# Shaping a nanobody against a Colpodellida acetyltransferase domain protein

The target was the maltose/galactoside acetyltransferase domain-containing protein from Colpodellida.

Target sequence: MDLIREKDGASRRRRFENEEFRKMVSGELYRVDELLNSGLREAKIICEAYNNRRAADVSAAANMPLLRMLFGAVGEGSFIEPPLRVDYGFNTELGRDVYMNYDTVILDVAPVKIGSFVKFGPGVHIYTAGHPLDPQQRKDKLEYGQPITIEDNVWVGGRVCVMPGVTIGRNSVIGAGSVVTKSIPPDCVAVGVPCKVVRKLPTTDGQDQNGNGQDEVKGA

Starting nanobody, numbered sequentially along the chain: QVQLQESGGGLVQAGGSLRLSCAASGRIEDLGNVGWYRQAPGKERELVATIFKNGYTYYADSVRGRFTIARDNAKNTVYLQMNSLNPEDTAVYYCNARKLIGGYGDLPDYWGQGTQVTVSS

Predicted structure:
């Protein structure tokens, strides 16, 4: 902890200025170099401090300084049950009132954007990272990242894996144990391996209040 | 086999705007990332902007706030809207696409031929 001077993840991220970092966050094939390794070590140090606190020291107020040091952004009211593990942390942004249960893993080599009011069941895994399918490129230690977005008010059930490049649309519910290989539209329930839509929810966008384009009379 | 065709380059005065287009011979939604790169004379090719399969966008710091990348699946095209151009934006602009199947080494990047953008002072 004493070797990490920055108080937020955005400031930590600003130190990462080289070609391999650019490749990593922009979706090109990259290799982990010494700079990237240092980012992984910093995230491990912060996560160790977060995860090894005594139970009496785990609260929304006590969590927030460490979460802000770890992540690129964290909105008010957000709470993450330890243990938490991430690759970098600073490529992940959380909205407000986010709840994550135990054993969350976020491999954020590419951007992870988590909206407000999102809930994770225990053991949710967010995978922006991958290795090439080509065997020689794997031997060459090449990696890639694809960003993941979880929009507002999504509920991700326990032990769900979210695969690279997926967007989960607002208000949707992902059944426990699912593997989300493709983006999920808003206002759905989706389950399974591979995860598929099984039900539509009533939409907030589809709730036409019959405004009919007329302006409401303004109060005086 | 995917072929990419850029268009929309040209000469523009500083402060002006251009819109580049990258048309694909295959379905654009089957491609993973689509990126714009540029290469000025005597310089290395640099990434300008990327649009990912899921719609997330990345911009180089030098163009953030001035350039916008967008995908139009109906027209099978990716656009780069370039506003507030300055002479330092003068370069050949290239479109690049990669199919998203784990970055296969034998699935090459597809590159367009390039389109010249020249910004006069």
């Amino acid at each position: 902890m004493d070797l990490i001077r920055e108080k937020d993840g955005a400031s930590r991220r600003r130190r990462f200025e080289n070609e391999e970092f650019r490749k990593m966050v922009s979706g090109e094939l990259y290799r982990v170099d010494e700079l990237l390794n240092s980012g992984l070590r910093e995230a491990k140090i912060i996560c160790e401090a977060y995860n090894n606190r005594r139970a009496a020291d785990v609260s929304a107020a006590a969590n927030m300084p460490l979460l802000r040091m770890l992540f690129g952004a964290v909105g008010e009211g957000s709470f993450i049950e330890p243990p938490l593990r991430v690759d970098y942390g600073f490529n992940t942004e959380l909205g407000r009132d986010v709840y994550m249960n135990y054993d969350t893993v976020i491999l954020d080599v590419a951007p992870v954007k988590i909206g407000s009011f999102v809930k994770f069941g225990p053991g949710v895994h967010i995978y922006t990272a991958g290795h090439p399918l080509d065997p020689q490129q794997r031997k060459d230690k090449l990696e890639y990242g694809q960003p993941i977005t979880i929009e507002d008010n999504v509920w991700v059930g326990g032990r769900v894996c979210v695969m690279p490049g997926v967007t989960i649309g607002r208000n949707s519910v992902i059944g426990a144990g699912s593997v989300v290989t493709k983006s999920i539209p808003p206002d759905c329930v989706a389950v399974g391996v591979p995860c598929k839509v099984v039900r539509k929810l009533p939409t907030t966008d589809g709730q036409d209040q019959n405004g009919n384009g007329q302006d409401e009379v303004k109060g005086a | 086999q995917v072929q990419l065709q850029e268009s929309g380059g040209g000469l523009v005065q500083a402060g002006g705007s251009l819109r580049l287009s990258c048309a694909a011979s295959g379905r654009i939604e089957d491609l993973g990332n689509v990126g714009w790169y540029r290469q000025a004379p005597g310089k290395e090719r640099e990434l300008v902007a990327t649009i990912f399969k899921n719609g997330y966008t990345y911009y180089a710091d030098s163009v953030r706030g001035r350039f916008t990348i967008a995908r139009d699946n109906a027209k099978n095209t990716v656009y780069l809207q370039m506003n507030s151009l300055n002479p330092e934006d003068t370069a050949v602009y290239y479109c690049n696409a990669r199919k998203l199947i784990g970055g296969y080494g034998d699935l090459p990047d597809y590159w367009g031929q390039g389109t010249q953008v020249t910004v006069s002072s």

All structures and binding effects described here were predicted by computation, and none was measured.

## CDR1, CDR2 and their neighbours

The mutations N54I and G102Y, applied to the starting nanobody, yielded a much looser predicted binder. In CDR2, Asn54 had hydrogen-bonded to the backbone of target Pro147 and rested against Gly165, while Gly102 in CDR3 had grazed target Tyr144. The variant could not be placed reliably on the target. An isoleucine side chain cannot form that hydrogen bond, but the added bulk of tyrosine may also have been responsible.

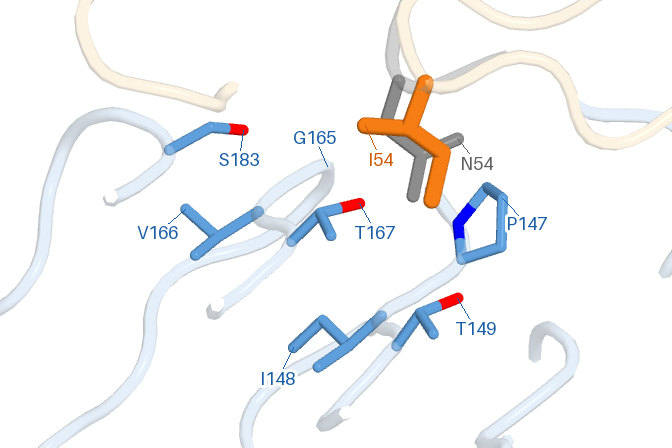
N54I near target Pro147 and Gly165, with the old side chain in gray, the new one in orange and target residues in blue. Only one of the repeated predictions is pictured each time, with dashes for its possible hydrogen bonds; only those that persist from model to model count as bonds in the text.

The N33T and T50H substitutions reduced predicted affinity. Asn33 in CDR1 had hydrogen-bonded to both Gln146 and the Gly27 backbone of the target, whereas threonine kept only the Gln146 bond. In CDR2, His50 turned a faint contact with target Ser26 into a hydrogen bond to its backbone. Threonine may have been too short to bridge the two target segments, a loss that the new bond apparently did not repay.

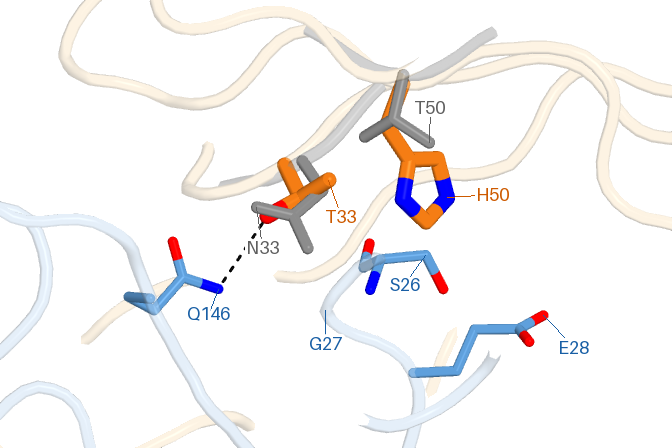
N33T and T50H beside target Ser26, Gly27 and Gln146.

There was reason to expect stronger binding from N33Q with R98K, and this variant became the parent sequence. Binder Gln33, one methylene longer than asparagine, kept the bond to target Gln146 and reached the backbone of Ser26 instead of Gly27. Binder position 98 traded a marginal contact with target Leu29 for one with Gly27. The nanobody also shifted: its Asn54 now bonded to target Thr149 in place of the Pro147 backbone, and its Tyr56 left Pro147. The longer amide plausibly made a better bridge, although neither mutation was tested alone.

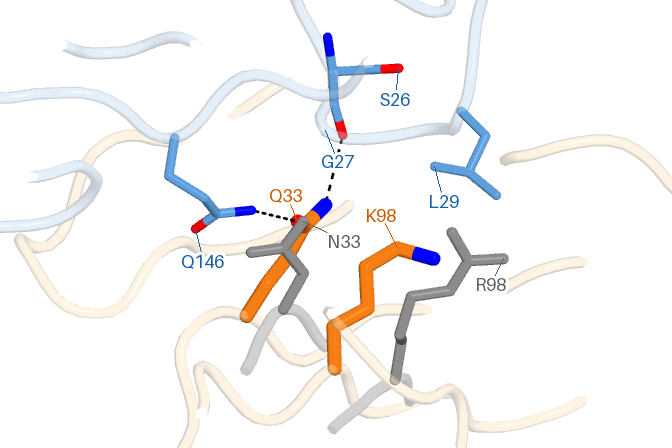
N33Q and R98K with target Ser26, Gly27, Leu29 and Gln146.

## The aromatic residues of CDR2 and CDR3

After F52I and D106P, the nanobody was predicted to bind far more loosely than the parent sequence, and its position became uncertain. Binder Phe52 had lain across target Ser26, Gly27, Gln146 and Pro147, and binder Asp106 against target Leu133. A branched isoleucine probably could not cover the same surface as a flat ring, and proline may also have distorted CDR3.

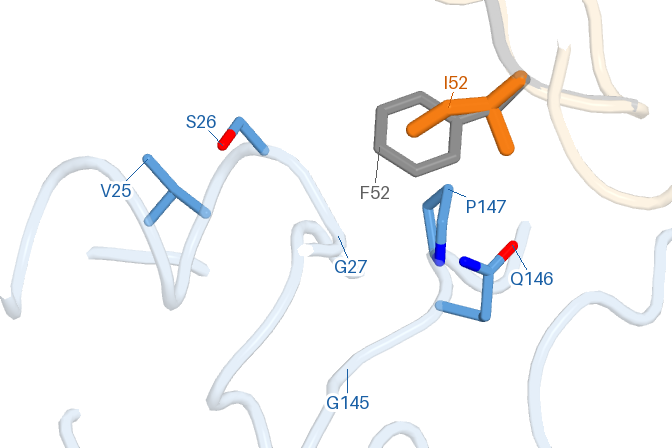
F52I overlaid on the parent pose, near target Ser26, Gly27, Gln146 and Pro147.

The variant with Y58E and Y104F underperformed the parent sequence in the predictions. Binder Tyr58 had contacted the target's helical residues Arg22, Val25 and Ser26; glutamate lost Arg22 despite its complementary charge. Binder Phe104 met target Leu133 and made a backbone hydrogen bond to Tyr144, which the original tyrosine had only brushed. Elsewhere, binder Tyr56 regained target Pro147, but framework Tyr37 lost its hydrogen bond to target Glu28. The losses around the helix seem to have outweighed the gains.

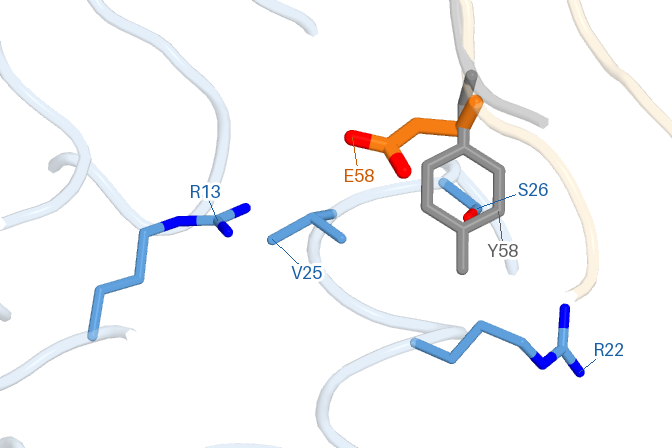
Y58E facing target Arg22, Val25 and Ser26.

Introducing F52L and Y58I yielded a much looser predicted binder with no dependable binding geometry. The mutations removed both binder rings that had met target Ser26. Since leucine and isoleucine are also hydrophobic, the result suggested that ring size or shape mattered at one or both positions.

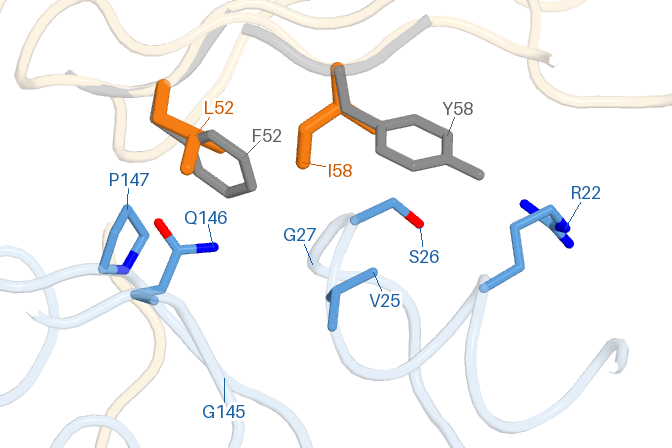
F52L and Y58I overlaid on the parent pose, with target Arg22, Ser26, Gln146 and Pro147.

The Q33R and Y104W substitutions lowered computed affinity. Binder Arg33 kept the hydrogen bond to the target's Ser26 backbone and lay against Gly27, but no longer bonded to Gln146. Binder Trp104 reached target Met163 in place of a slight contact with Tyr144. As with threonine, position 33 bonded to only one side of the gap, which may explain the decline.

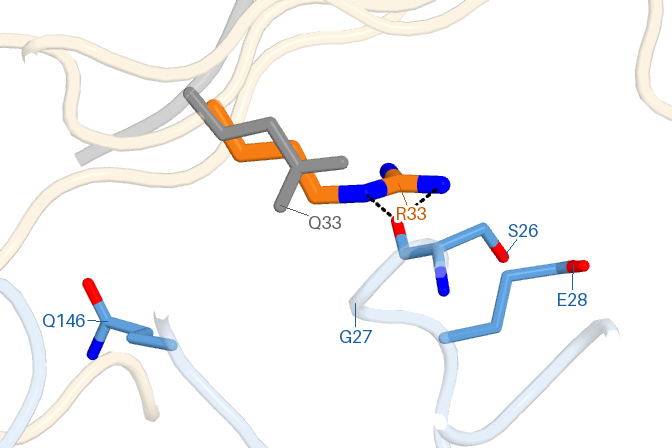
Q33R among target Ser26, Gly27, Glu28 and Gln146.

## Around the target's 163–165 loop

T50Y with N54K was expected to make binding much weaker, and no reliable complex emerged. Binder Thr50 had only skimmed target Ser26, while binder Asn54 had contacted target Pro147 and hydrogen-bonded to Thr149. Both replacements were larger, so crowding was a possible cause, as was the new charge at position 54.

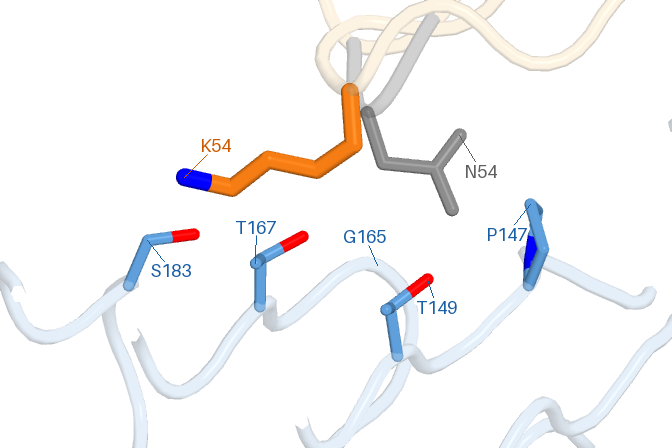
N54K overlaid on the parent pose, near target Pro147, Thr149 and Gly165.

After K98V and G103D, modelled binding was far looser, again without a well-defined pose. Binder Lys98 had lightly touched target Gly27, and binder Gly103 had sat close to target Met163, Pro164 and Thr181. Such slight contacts did not explain the size of the loss. Aspartate may have brought charge into a cramped, partly nonpolar space, or either mutation may have reshaped CDR3.

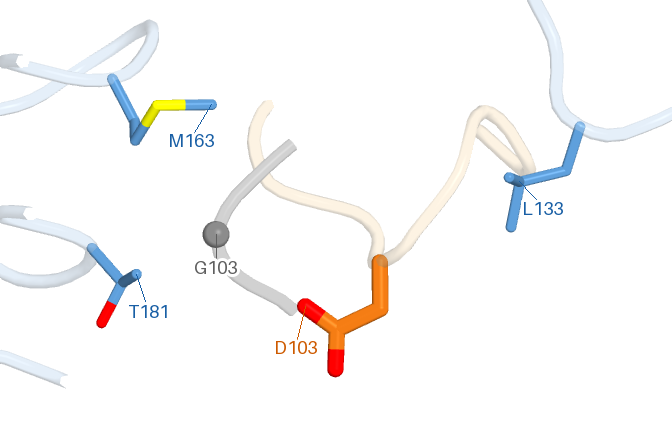
G103D overlaid on the parent pose, beside target Leu133, Met163 and Thr181.

## Position 32 and the CDR2 tyrosines

The variant with G32S and Y58D fell far below the parent sequence in predicted binding. Binder position 32 remained in marginal contact with target Gln146. Binder Asp58, however, lost target Arg22 and scarcely reached Val25 and Ser26. Together with the glutamate variant, this suggested that an acidic side chain was a poor substitute for a broad ring on this helix.

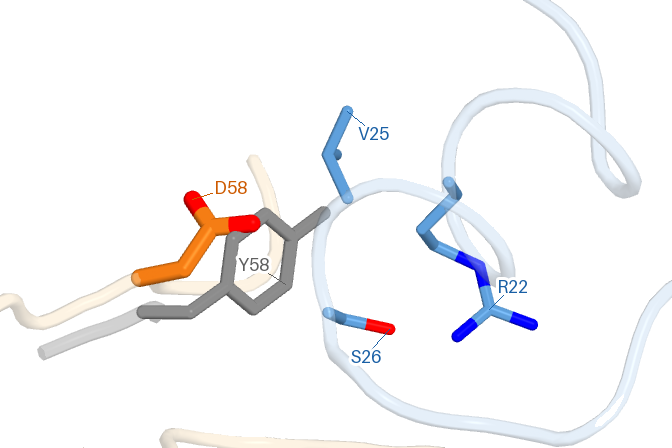
Y58D opposite target Arg22, Val25 and Ser26.

G32A and Y56F, applied together, yielded a tighter predicted binder and were carried forward in the parent sequence. Binder Ala32, like glycine, hardly engaged target Gln146. Where binder Tyr56 had contacted only target Pro111, phenylalanine also reached Lys113 and Pro147, and binder Leu100 gained contact with target Pro164. Losing the hydroxyl may have let the ring settle between the nonpolar prolines, although alanine could have contributed by stiffening CDR1.

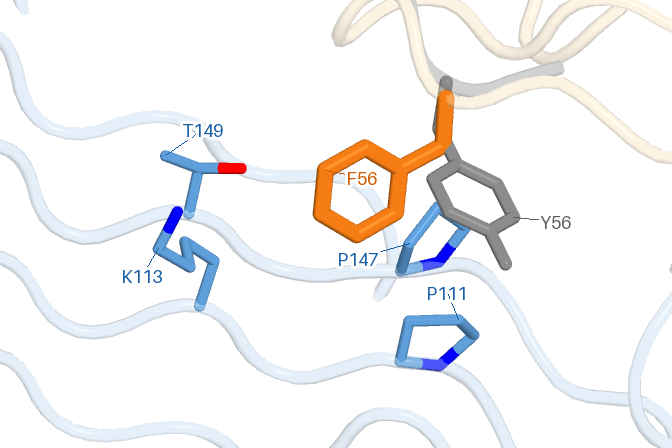
Y56F with target Pro111, Lys113 and Pro147.

## Along the target's 144–147 loop

The L100R and G105K substitutions reduced predicted affinity. Binder Leu100 had nestled against target Tyr144 and Pro164, whereas arginine found no stable partner. Binder position 105 lost its backbone hydrogen bond to Tyr144, and the lysine merely approached target Asp134. In the shifted complex, binder Asp106 left target Leu133, and Ile101 replaced Leu107 of CDR3 against target Tyr144 and Gln146. Binder Asn54 regained its bond to the Pro147 backbone, but one or both long, charged side chains appeared to have unseated CDR3.

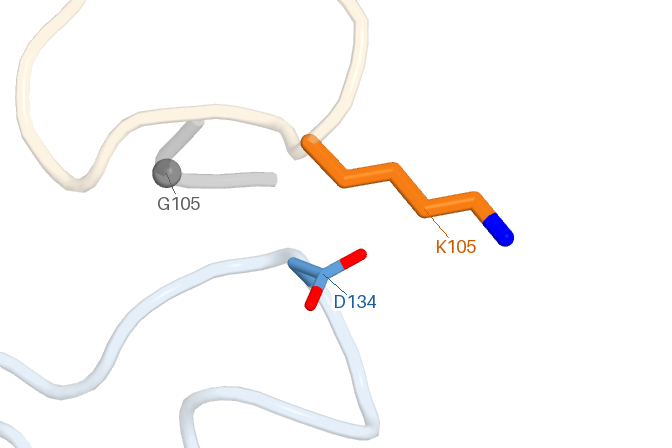
G105K near target Asp134, with the parent binder overlaid on the new pose.

There was reason to expect that N54Q and Y104G strengthened binding, and both entered the parent sequence. Binder Gln54 stayed against target Pro147 and exchanged the Thr149 hydrogen bond for bonds to the backbones of Pro147 and Gly165. The longer amide seemed well suited to joining these loops. Binder Gly104 gave up tyrosine's faint contact with target Leu133 and made a backbone hydrogen bond to Tyr144. Either mutation, or both, could have produced the gain.

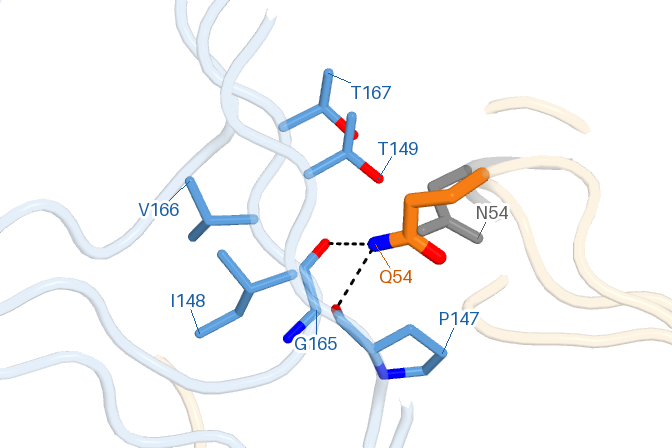
N54Q beside target Pro147, Thr149 and Gly165.

After F52K and G104N, the nanobody was expected to bind much more loosely and could not be positioned with confidence. Lysine put a flexible, charged chain where binder Phe52 had covered target Ser26, Gly27, Gln146 and Pro147. This matched the other losses of that ring, though asparagine might also have disturbed the backbone bond from binder position 104 to target Tyr144.

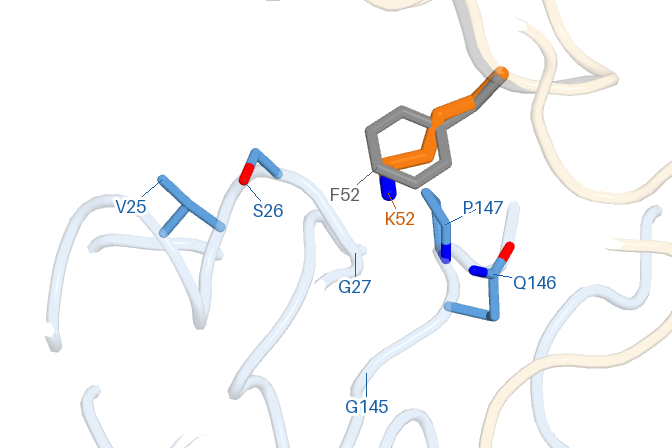
F52K overlaid on the parent pose, with target Ser26, Gly27, Gln146 and Pro147.

The variant with G104Y and D106Y roughly matched the parent sequence in predicted binding and was not kept. Whereas binder Asp106 had contacted target Leu133, tyrosine lay against target Gly27, Leu29, Tyr144 and Gln146, hydrogen-bonding to Gln146 and the Gly27 backbone. Binder Ile101 took up Leu133. However, binder positions 104 and 105 lost their backbone bonds to Tyr144, Tyr104 only grazed the target, and binder Leu107 left Tyr144 and Gln146. The gains and losses apparently cancelled.

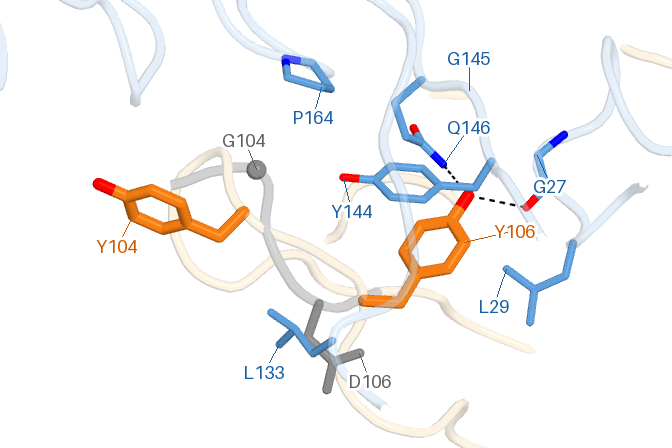
G104Y and D106Y among target Gly27, Leu29, Leu133, Tyr144 and Gln146.

## The whole interface

The best design carried G32A, N33Q, N54Q, Y56F, R98K and Y104G. It had a confidently modelled interface and was predicted to bind far better than the starting nanobody.

Final sequence: QVQLQESGGGLVQAGGSLRLSCAASGRIEDLAQVGWYRQAPGKERELVATIFKQGFTYYADSVRGRFTIARDNAKNTVYLQMNSLNPEDTAVYYCNAKKLIGGGGDLPDYWGQGTQVTVSS

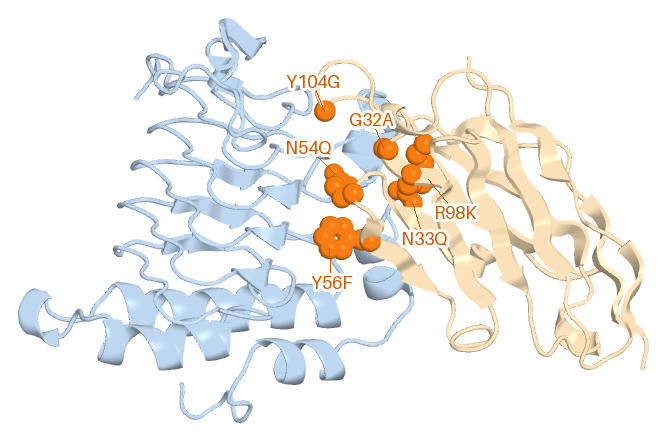
The final complex, with the target in pale blue, the binder in pale orange and the mutated side chains as orange spheres.

The predictions favored a binder that spanned the target's Ser26–Gly27 and Gln146–Pro147 segments, using Phe52 for broad contact and Gln33 for hydrogen bonds. Around these, they favored binder Gln54 bonded to target backbone, Phe56 against the target prolines, Tyr58 on the helix and Tyr37 bonded to target Glu28. In CDR3, the preferred arrangement surrounded target Tyr144 with Leu100, Leu107 and the backbones of Gly104 and Gly105.

Because mutations came in pairs, each individual preference remained an inference. With that caution, the predictions argued against aliphatic or basic replacements for binder Phe52, acids at 58, isoleucine or lysine at 54, side chains at 33 that bonded to only one target segment, and added charge at CDR3 positions 100, 103 and 105.